Interviewer: What chemical problem does this site pose?

Designer: The target, calmodulin-lysine N-methyltransferase from Xanthomonas oryzae, offers a strand with backbone groups to hydrogen bond, flanked by greasy and charged side chains. A binder must suit them all at once. Every structure and effect here comes from a prediction of the interface, not a measurement.

Interviewer: The target sequence is: MVFEKVFQGRLFGQVWPAGQLLAEAMATRAIEGKRILELGCGLGLASLVLRRRGADVVASDYHPLAEVFLAYNAALNALKSVPYRRLDWDAGAQNMGQFDMIIASDVLYETRHASMLAKLIPELAKPSCEIVISDPGRGNANALRACWPTSASR

The starting nanobody, numbered sequentially along its chain, is: QVQLQESGGGLVQAGGSLRLTCALSERTFSISLVGWFRQPPGKEREFVASLEVADGETHYTDSVKGRFTISRDNAENTLYLQMNSLKTEDTAVYYCAALRMRPSGLLVATFYWGQGTQVTVSS

Structure prediction before any mutation:
Amino acid sequence: MVFEKVFQGRLFGQVWPAGQLLAEAMATRAIEGKRILELGCGLGLASLVLRRRGADVVASDYHPLAEVFLAYNAALNALKSVPYRRLDWDAGAQNMGQFDMIIASDVLYETRHASMLAKLIPELAKPSCEIVISDPGRGNANALRACWPTSASR
Amino acid sequence: QVQLQESGGGLVQAGGSLRLTCALSERTFSISLVGWFRQPPGKEREFVASLEVADGETHYTDSVKGRFTISRDNAENTLYLQMNSLKTEDTAVYYCAALRMRPSGLLVATFYWGQGTQVTVSS
């Protein structure tokens, strides 16, 4: 996969170890018949891997540069564009529908992010939804809260 | 695949009690959390109560603390929600939920919902 962080003189994003781990998992995970959402996609490495496999994937981020870099990097790899939604977690699900799989890397450093995801994920999850989160080893409790709002729904 | 089936909903007067039951189709060896969510009329689904399978620790949303009690019967693979001192604002469809997690360097979880059971609290 060819991947660039500089486009039209602008620098955006980083591929962190957690992002690479998520992308490696998406290279082999069962995707048949699943609608997949990536939260906080950044440069969109996991979404691009899924797109190459022909998955039904939607990438999302809040950062204003995420969409343009995702499109640029899709083109560099001769891939069709990845469907994209700008998603402000404070604004809720925003008519995105529901998903069979929700993926994210490195999204759980702050308690407020876990709280926002804990409200958001149940709105986006189909009755059976696989949640795949890569984390740099600090966030088991935060990852649990993001999948399940035990105390953060106040 | 975990399947969840709620029962015990119904119509009750304010101040009354109900006990909701959730039958889980699978033993909870791989289940990390079980709990209850509810969807009031015209509102989004919200958290009510949860129970951590490993240590039995419970959590409640503020509006139900002291009135609702979550519990589990491992022998019957059944989750309960005892609802006392019911208020009209407790009217909702109540959903049983479970979270299966496999701890590793990559967190993989599966979120399951039941079909829901209607609770209606009349004044």

The first mutant changes CDR3: A to Y at position 98 and Y to E at position 112. Is it likely to gain or lose affinity?

Designer: Likely to lose a lot, with no reliable pose. Binder A98 grazes target W148, and Y112 rests on target S128. Added bulk or a lost ring could be responsible.

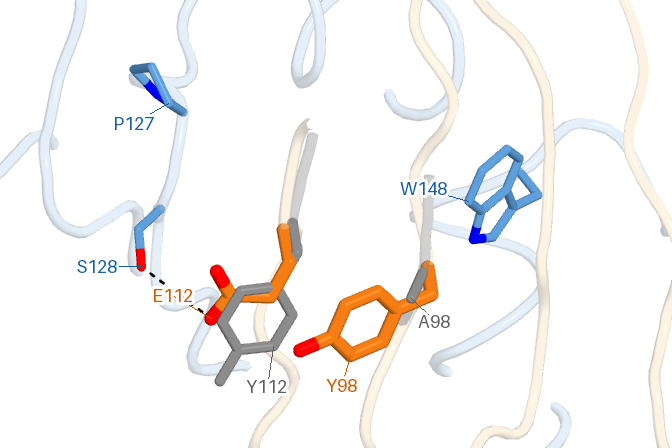
Y112E and A98Y near target S128 and W148, with old side chains gray, new ones orange and target residues blue. Dashes in these pictures mark polar contacts in a single prediction; the text goes by what most predictions agree on, which may be fewer bonds.

Interviewer: In CDR1, L to N at position 33 and G to I at position 35. Does binding rise?

Designer: Yes, predicted binding rises sharply, and this becomes the parent sequence. Binder L33 lies against target L144 and W148; N33 keeps the W148 contact and hydrogen bonds to target R145's backbone. I35 packs against W148, which glycine only brushes. Either edit could drive the gain.

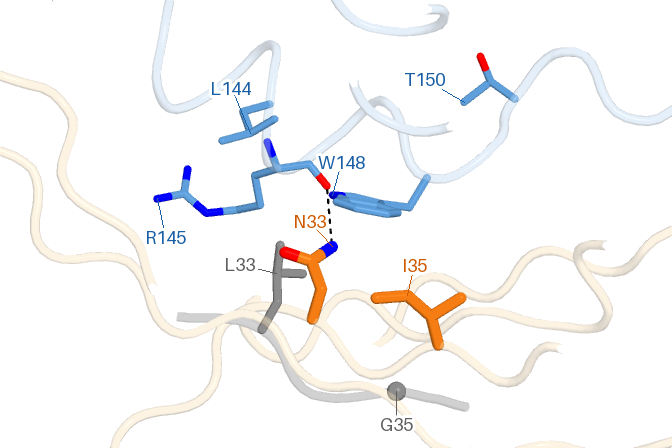
L33N and G35I beside target L144, R145 and W148.

Interviewer: L to I at position 107, V to A at 108 and F to V at 111. Is binding better?

Designer: It's predicted to be far worse, without a dependable pose. Binder L107 and F111 pair backbones with the target strand and make hydrophobic contacts, while V108 hardly touches. Beta-branched replacements may fit those spots poorly.

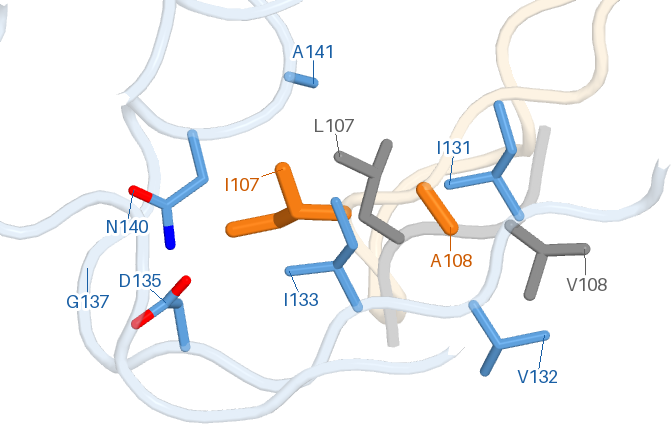
L107I and V108A, overlaid on the parent pose, near target I131, I133 and A141.

Interviewer: L to V at position 106 and A to I at 109. Does the modelled complex tighten or loosen?

Designer: It loosens greatly, and placement becomes uncertain. Binder L106 contacts target L21 and S134, which valine may be too short to reach. A109 bonds to target I131 through its backbone.

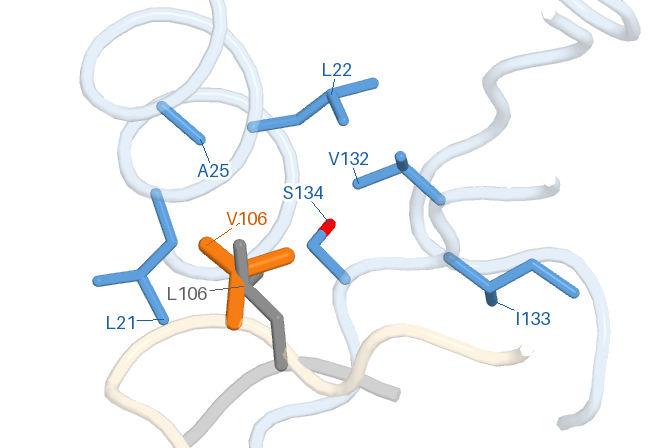
L106V near target L21, V132 and S134.

Interviewer: S to A at position 50 in CDR2, V to I at 108 and T to N at 110. Gain or loss?

Designer: A large likely loss, with no trustworthy pose. All three original residues only skim the target, so the contacts don't explain it.

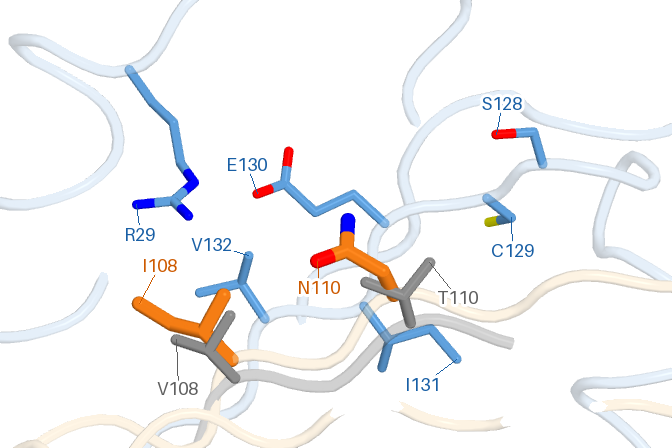
V108I and T110N near target R29, E130 and I131.

Interviewer: Does binding rise with L to W at position 107, V to M at 108 and A to S at 109?

Designer: No, predicted binding falls steeply, and the pose is unresolved. Binder L107 nestles among target I133, A141 and L144, where tryptophan may be too large.

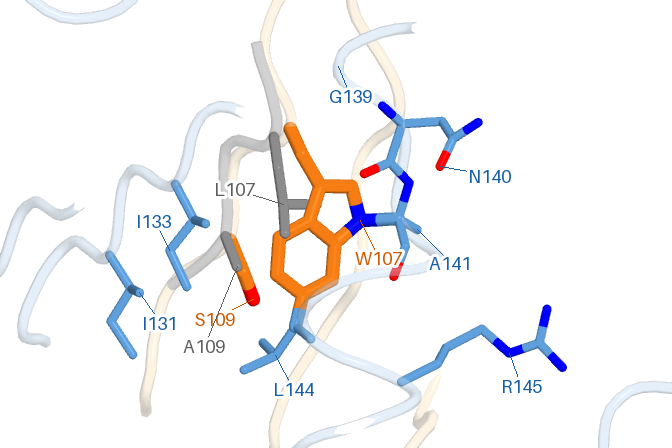
L107W and A109S near target I131, I133 and L144.

Interviewer: P to M at position 103, G to W at 105 and L to M at 107. Better or not?

Designer: Much worse, by prediction. Binder M103 and W105 gain packing on target A141 and L21 respectively, but M107 lacks leucine's A141 contact. Binder N33's hydrogen bond and I35's packing also disappear, perhaps outweighing the additions.

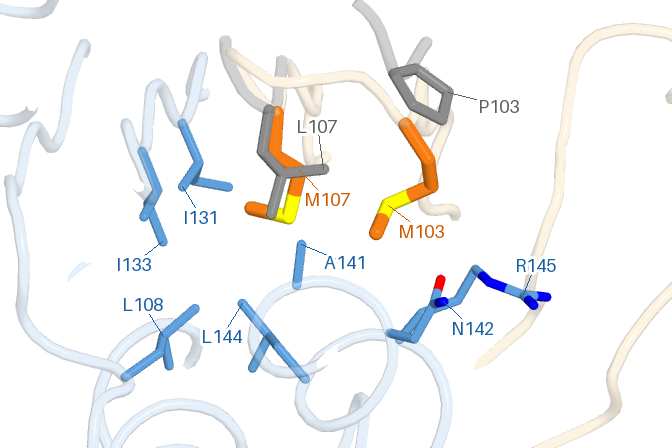
L107M and P103M near target I133, A141 and L144.

Interviewer: I to L at position 35, L to Q at 106 and Y to N at 112. Tighter or looser?

Designer: The modelled complex is far looser, with no settled pose. The original residues pack against target W148, L21 and S128 respectively. Polar glutamine may suit the L21 patch poorly, though it isn't tested alone.

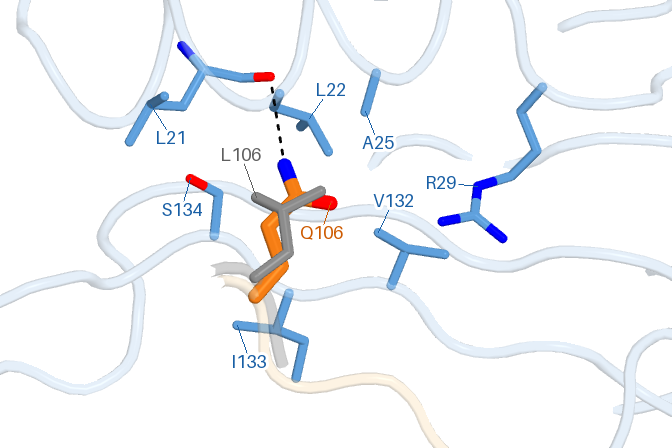
L106Q near target L21, A25 and S134.

Interviewer: S to G at position 50, L to M at 106 and F to Y at 111. What happens to affinity?

Designer: It likely drops heavily, and no convincing pose emerges. Binder F111 sits among target I121, P122, A125 and W148, a nonpolar pocket where a hydroxyl could lack a partner.

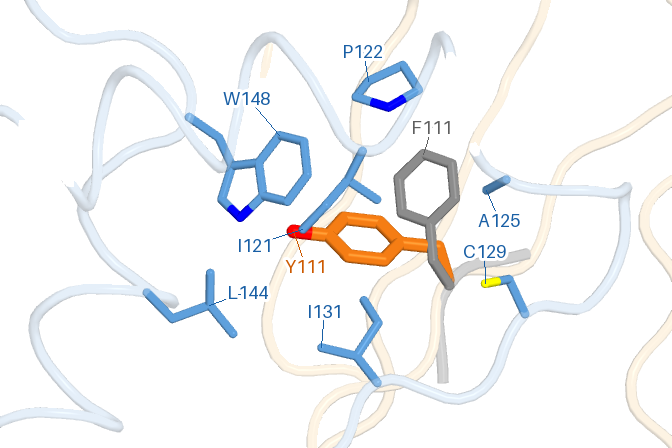
F111Y, overlaid on the parent pose, among target I121, P122, A125 and W148.

Interviewer: P to R at position 103, A to I at 109 and T to H at 110. Does binding rise?

Designer: Yes, predicted binding rises, making this the parent sequence. Binder P103 has no steady contact, whereas R103 forms a salt bridge and a hydrogen bond with target D135. I109 keeps the backbone bond to target I131 and adds packing; H110 rests on target E130, which threonine only grazes. Credit can't be divided, but I109's presence here casts suspicion on V106 in their earlier pairing.

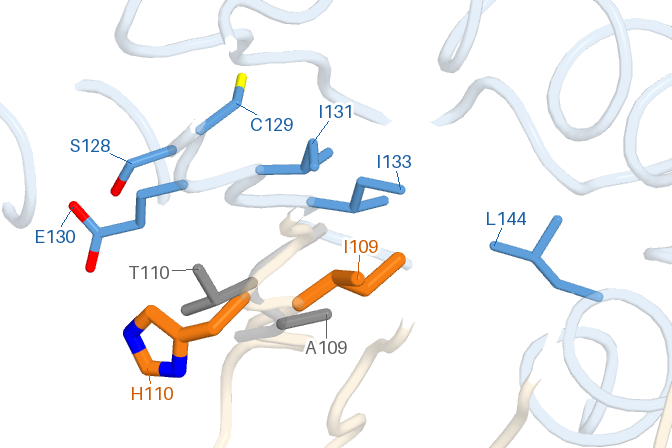
A109I and T110H along target E130, I131 and I133.

Interviewer: N to E at position 33, I to W at 35 and Y to F at 112. Is binding better?

Designer: No, the prediction is far worse. Binder E33 loses asparagine's bond to target R145's backbone, plausibly because a carboxylate cannot donate hydrogen. W35 still contacts target W148, and F112 still meets target S128.

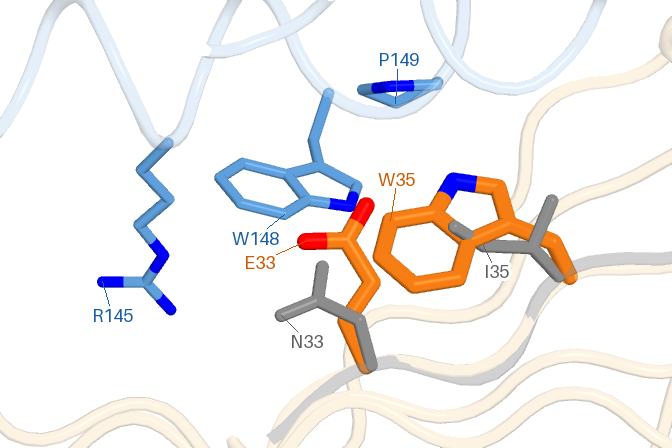
I35W and N33E near target R145, W148 and P149, with the old binder overlaid on the new pose.

Interviewer: R to K at position 103, L to I at 106 and F to L at 111. Tighter or looser?

Designer: Much looser in the model. Binder K103 keeps the charge but loses the salt bridge to target D135. L111 retains its backbone bond but trades the pocket contacts for target I131, while I106 preserves leucine's contacts. Shape seems to matter beyond charge and greasiness.

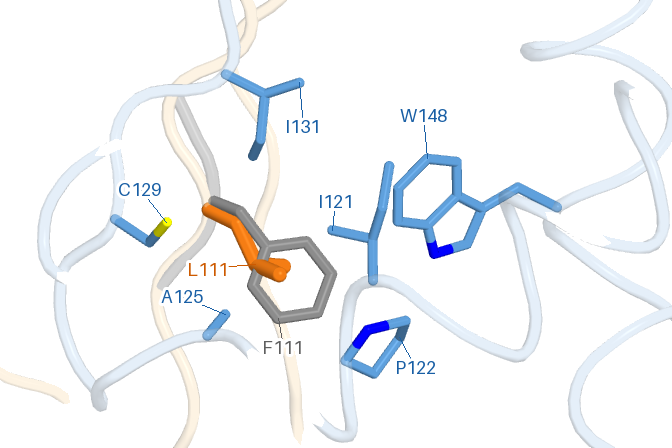
F111L near target I121, P122, I131 and W148.

Interviewer: I to G at position 35, L to Q at 99 and H to Y at 110. Gain or loss?

Designer: Likely a loss. Binder Q99 keeps leucine's contact with target W148 and adds a hydrogen bond to target C147's backbone; Y110 still meets target E130. But G35 gives up its packing on W148, which may cost more.

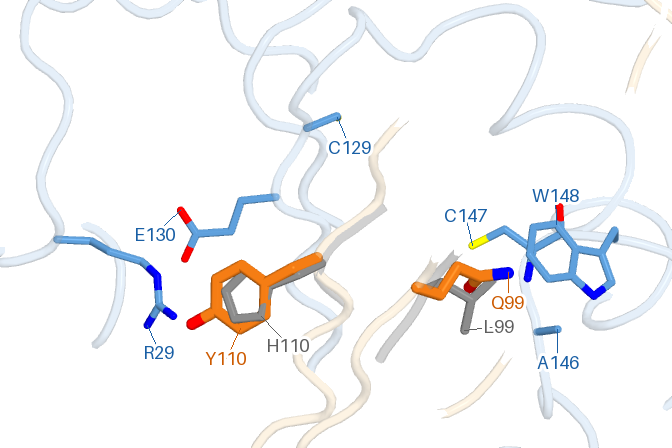
L99Q and H110Y near target E130, C147 and W148.

Interviewer: S to D at position 50, L to F at 99 and F to R at 111. Does binding rise?

Designer: No, computed binding plunges, leaving no credible pose. Binder S50 skims target P149 and L99 contacts target W148. Putting arginine's charge into F111's nonpolar pocket is a plausible cause.

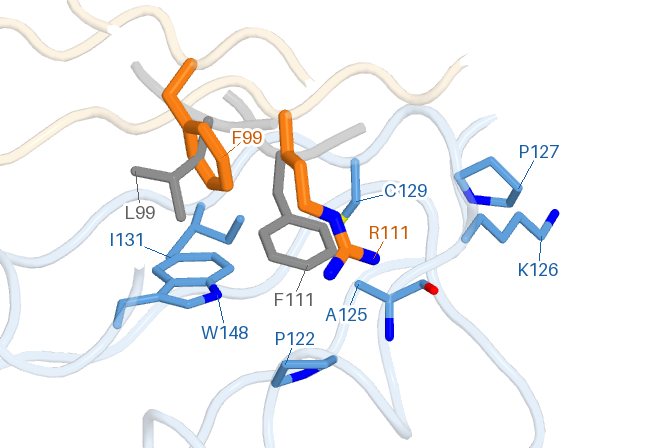
F111R and L99F near target P122, A125 and W148.

Interviewer: N to Y at position 33 and F to S at 111. Better or not?

Designer: Far worse, as predicted by the model. Binder Y33 packs against target R145 without the hydrogen bond. S111 still pairs with target C129's backbone but leaves the pocket unfilled, suggesting that pairing alone is insufficient.

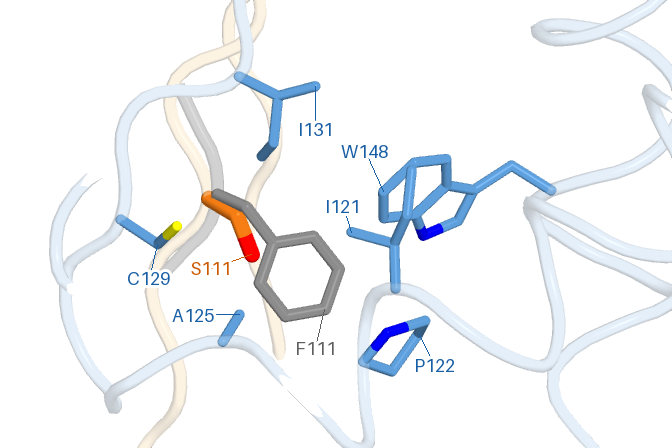
F111S near target I121, C129 and W148.

Interviewer: E to K at position 52, L to F at 99 and L to A at 106. Tighter or looser?

Designer: The modelled complex loosens greatly. Binder position 52 hardly touches the target either way, and F99 keeps contact with target W148. A106 no longer reaches target V132, and binder N33's hydrogen bond vanishes; either could contribute.

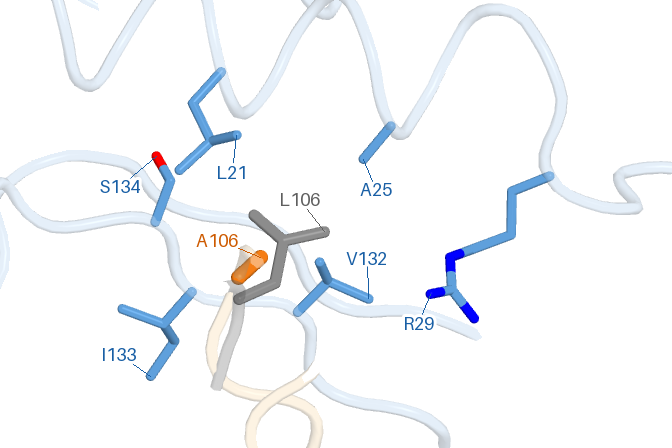
L106A near target V132, I133 and S134.

Interviewer: Which design is best overall?

Designer: The one carrying N33, I35, R103, I109 and H110, with a confident pose and predicted binding far above the start: QVQLQESGGGLVQAGGSLRLTCALSERTFSISNVIWFRQPPGKEREFVASLEVADGETHYTDSVKGRFTISRDNAENTLYLQMNSLKTEDTAVYYCAALRMRRSGLLVIHFYWGQGTQVTVSS

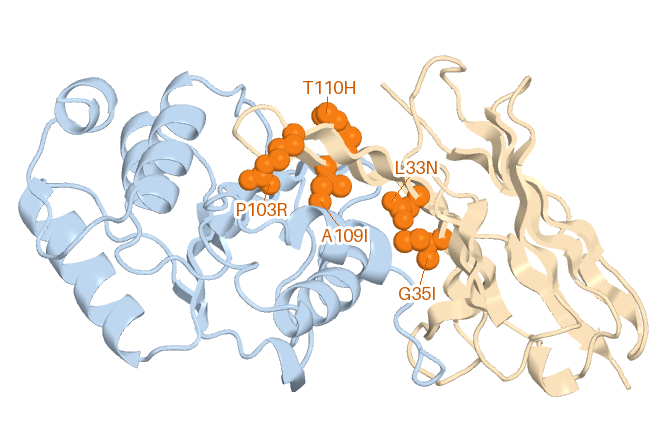
The final complex, target pale blue and binder pale orange, with changed side chains as orange spheres.

Interviewer: What does this target want from a binder?

Designer: The predictions favor a CDR3 that pairs with the target strand through binder positions 107, 109 and 111. They favor leucines at 106 and 107, isoleucine at 109, and phenylalanine at 111 filling the pocket beside target W148. Binder I35 and L99 pack against that tryptophan, N33 bonds to target R145's backbone, R103 reaches target D135, and H110 rests on target E130.

Because the edits come in groups, individual roles remain inferences. Still, the predictions argue against removing the polar anchors or replacing binder L106, L107 or F111, even with similar side chains.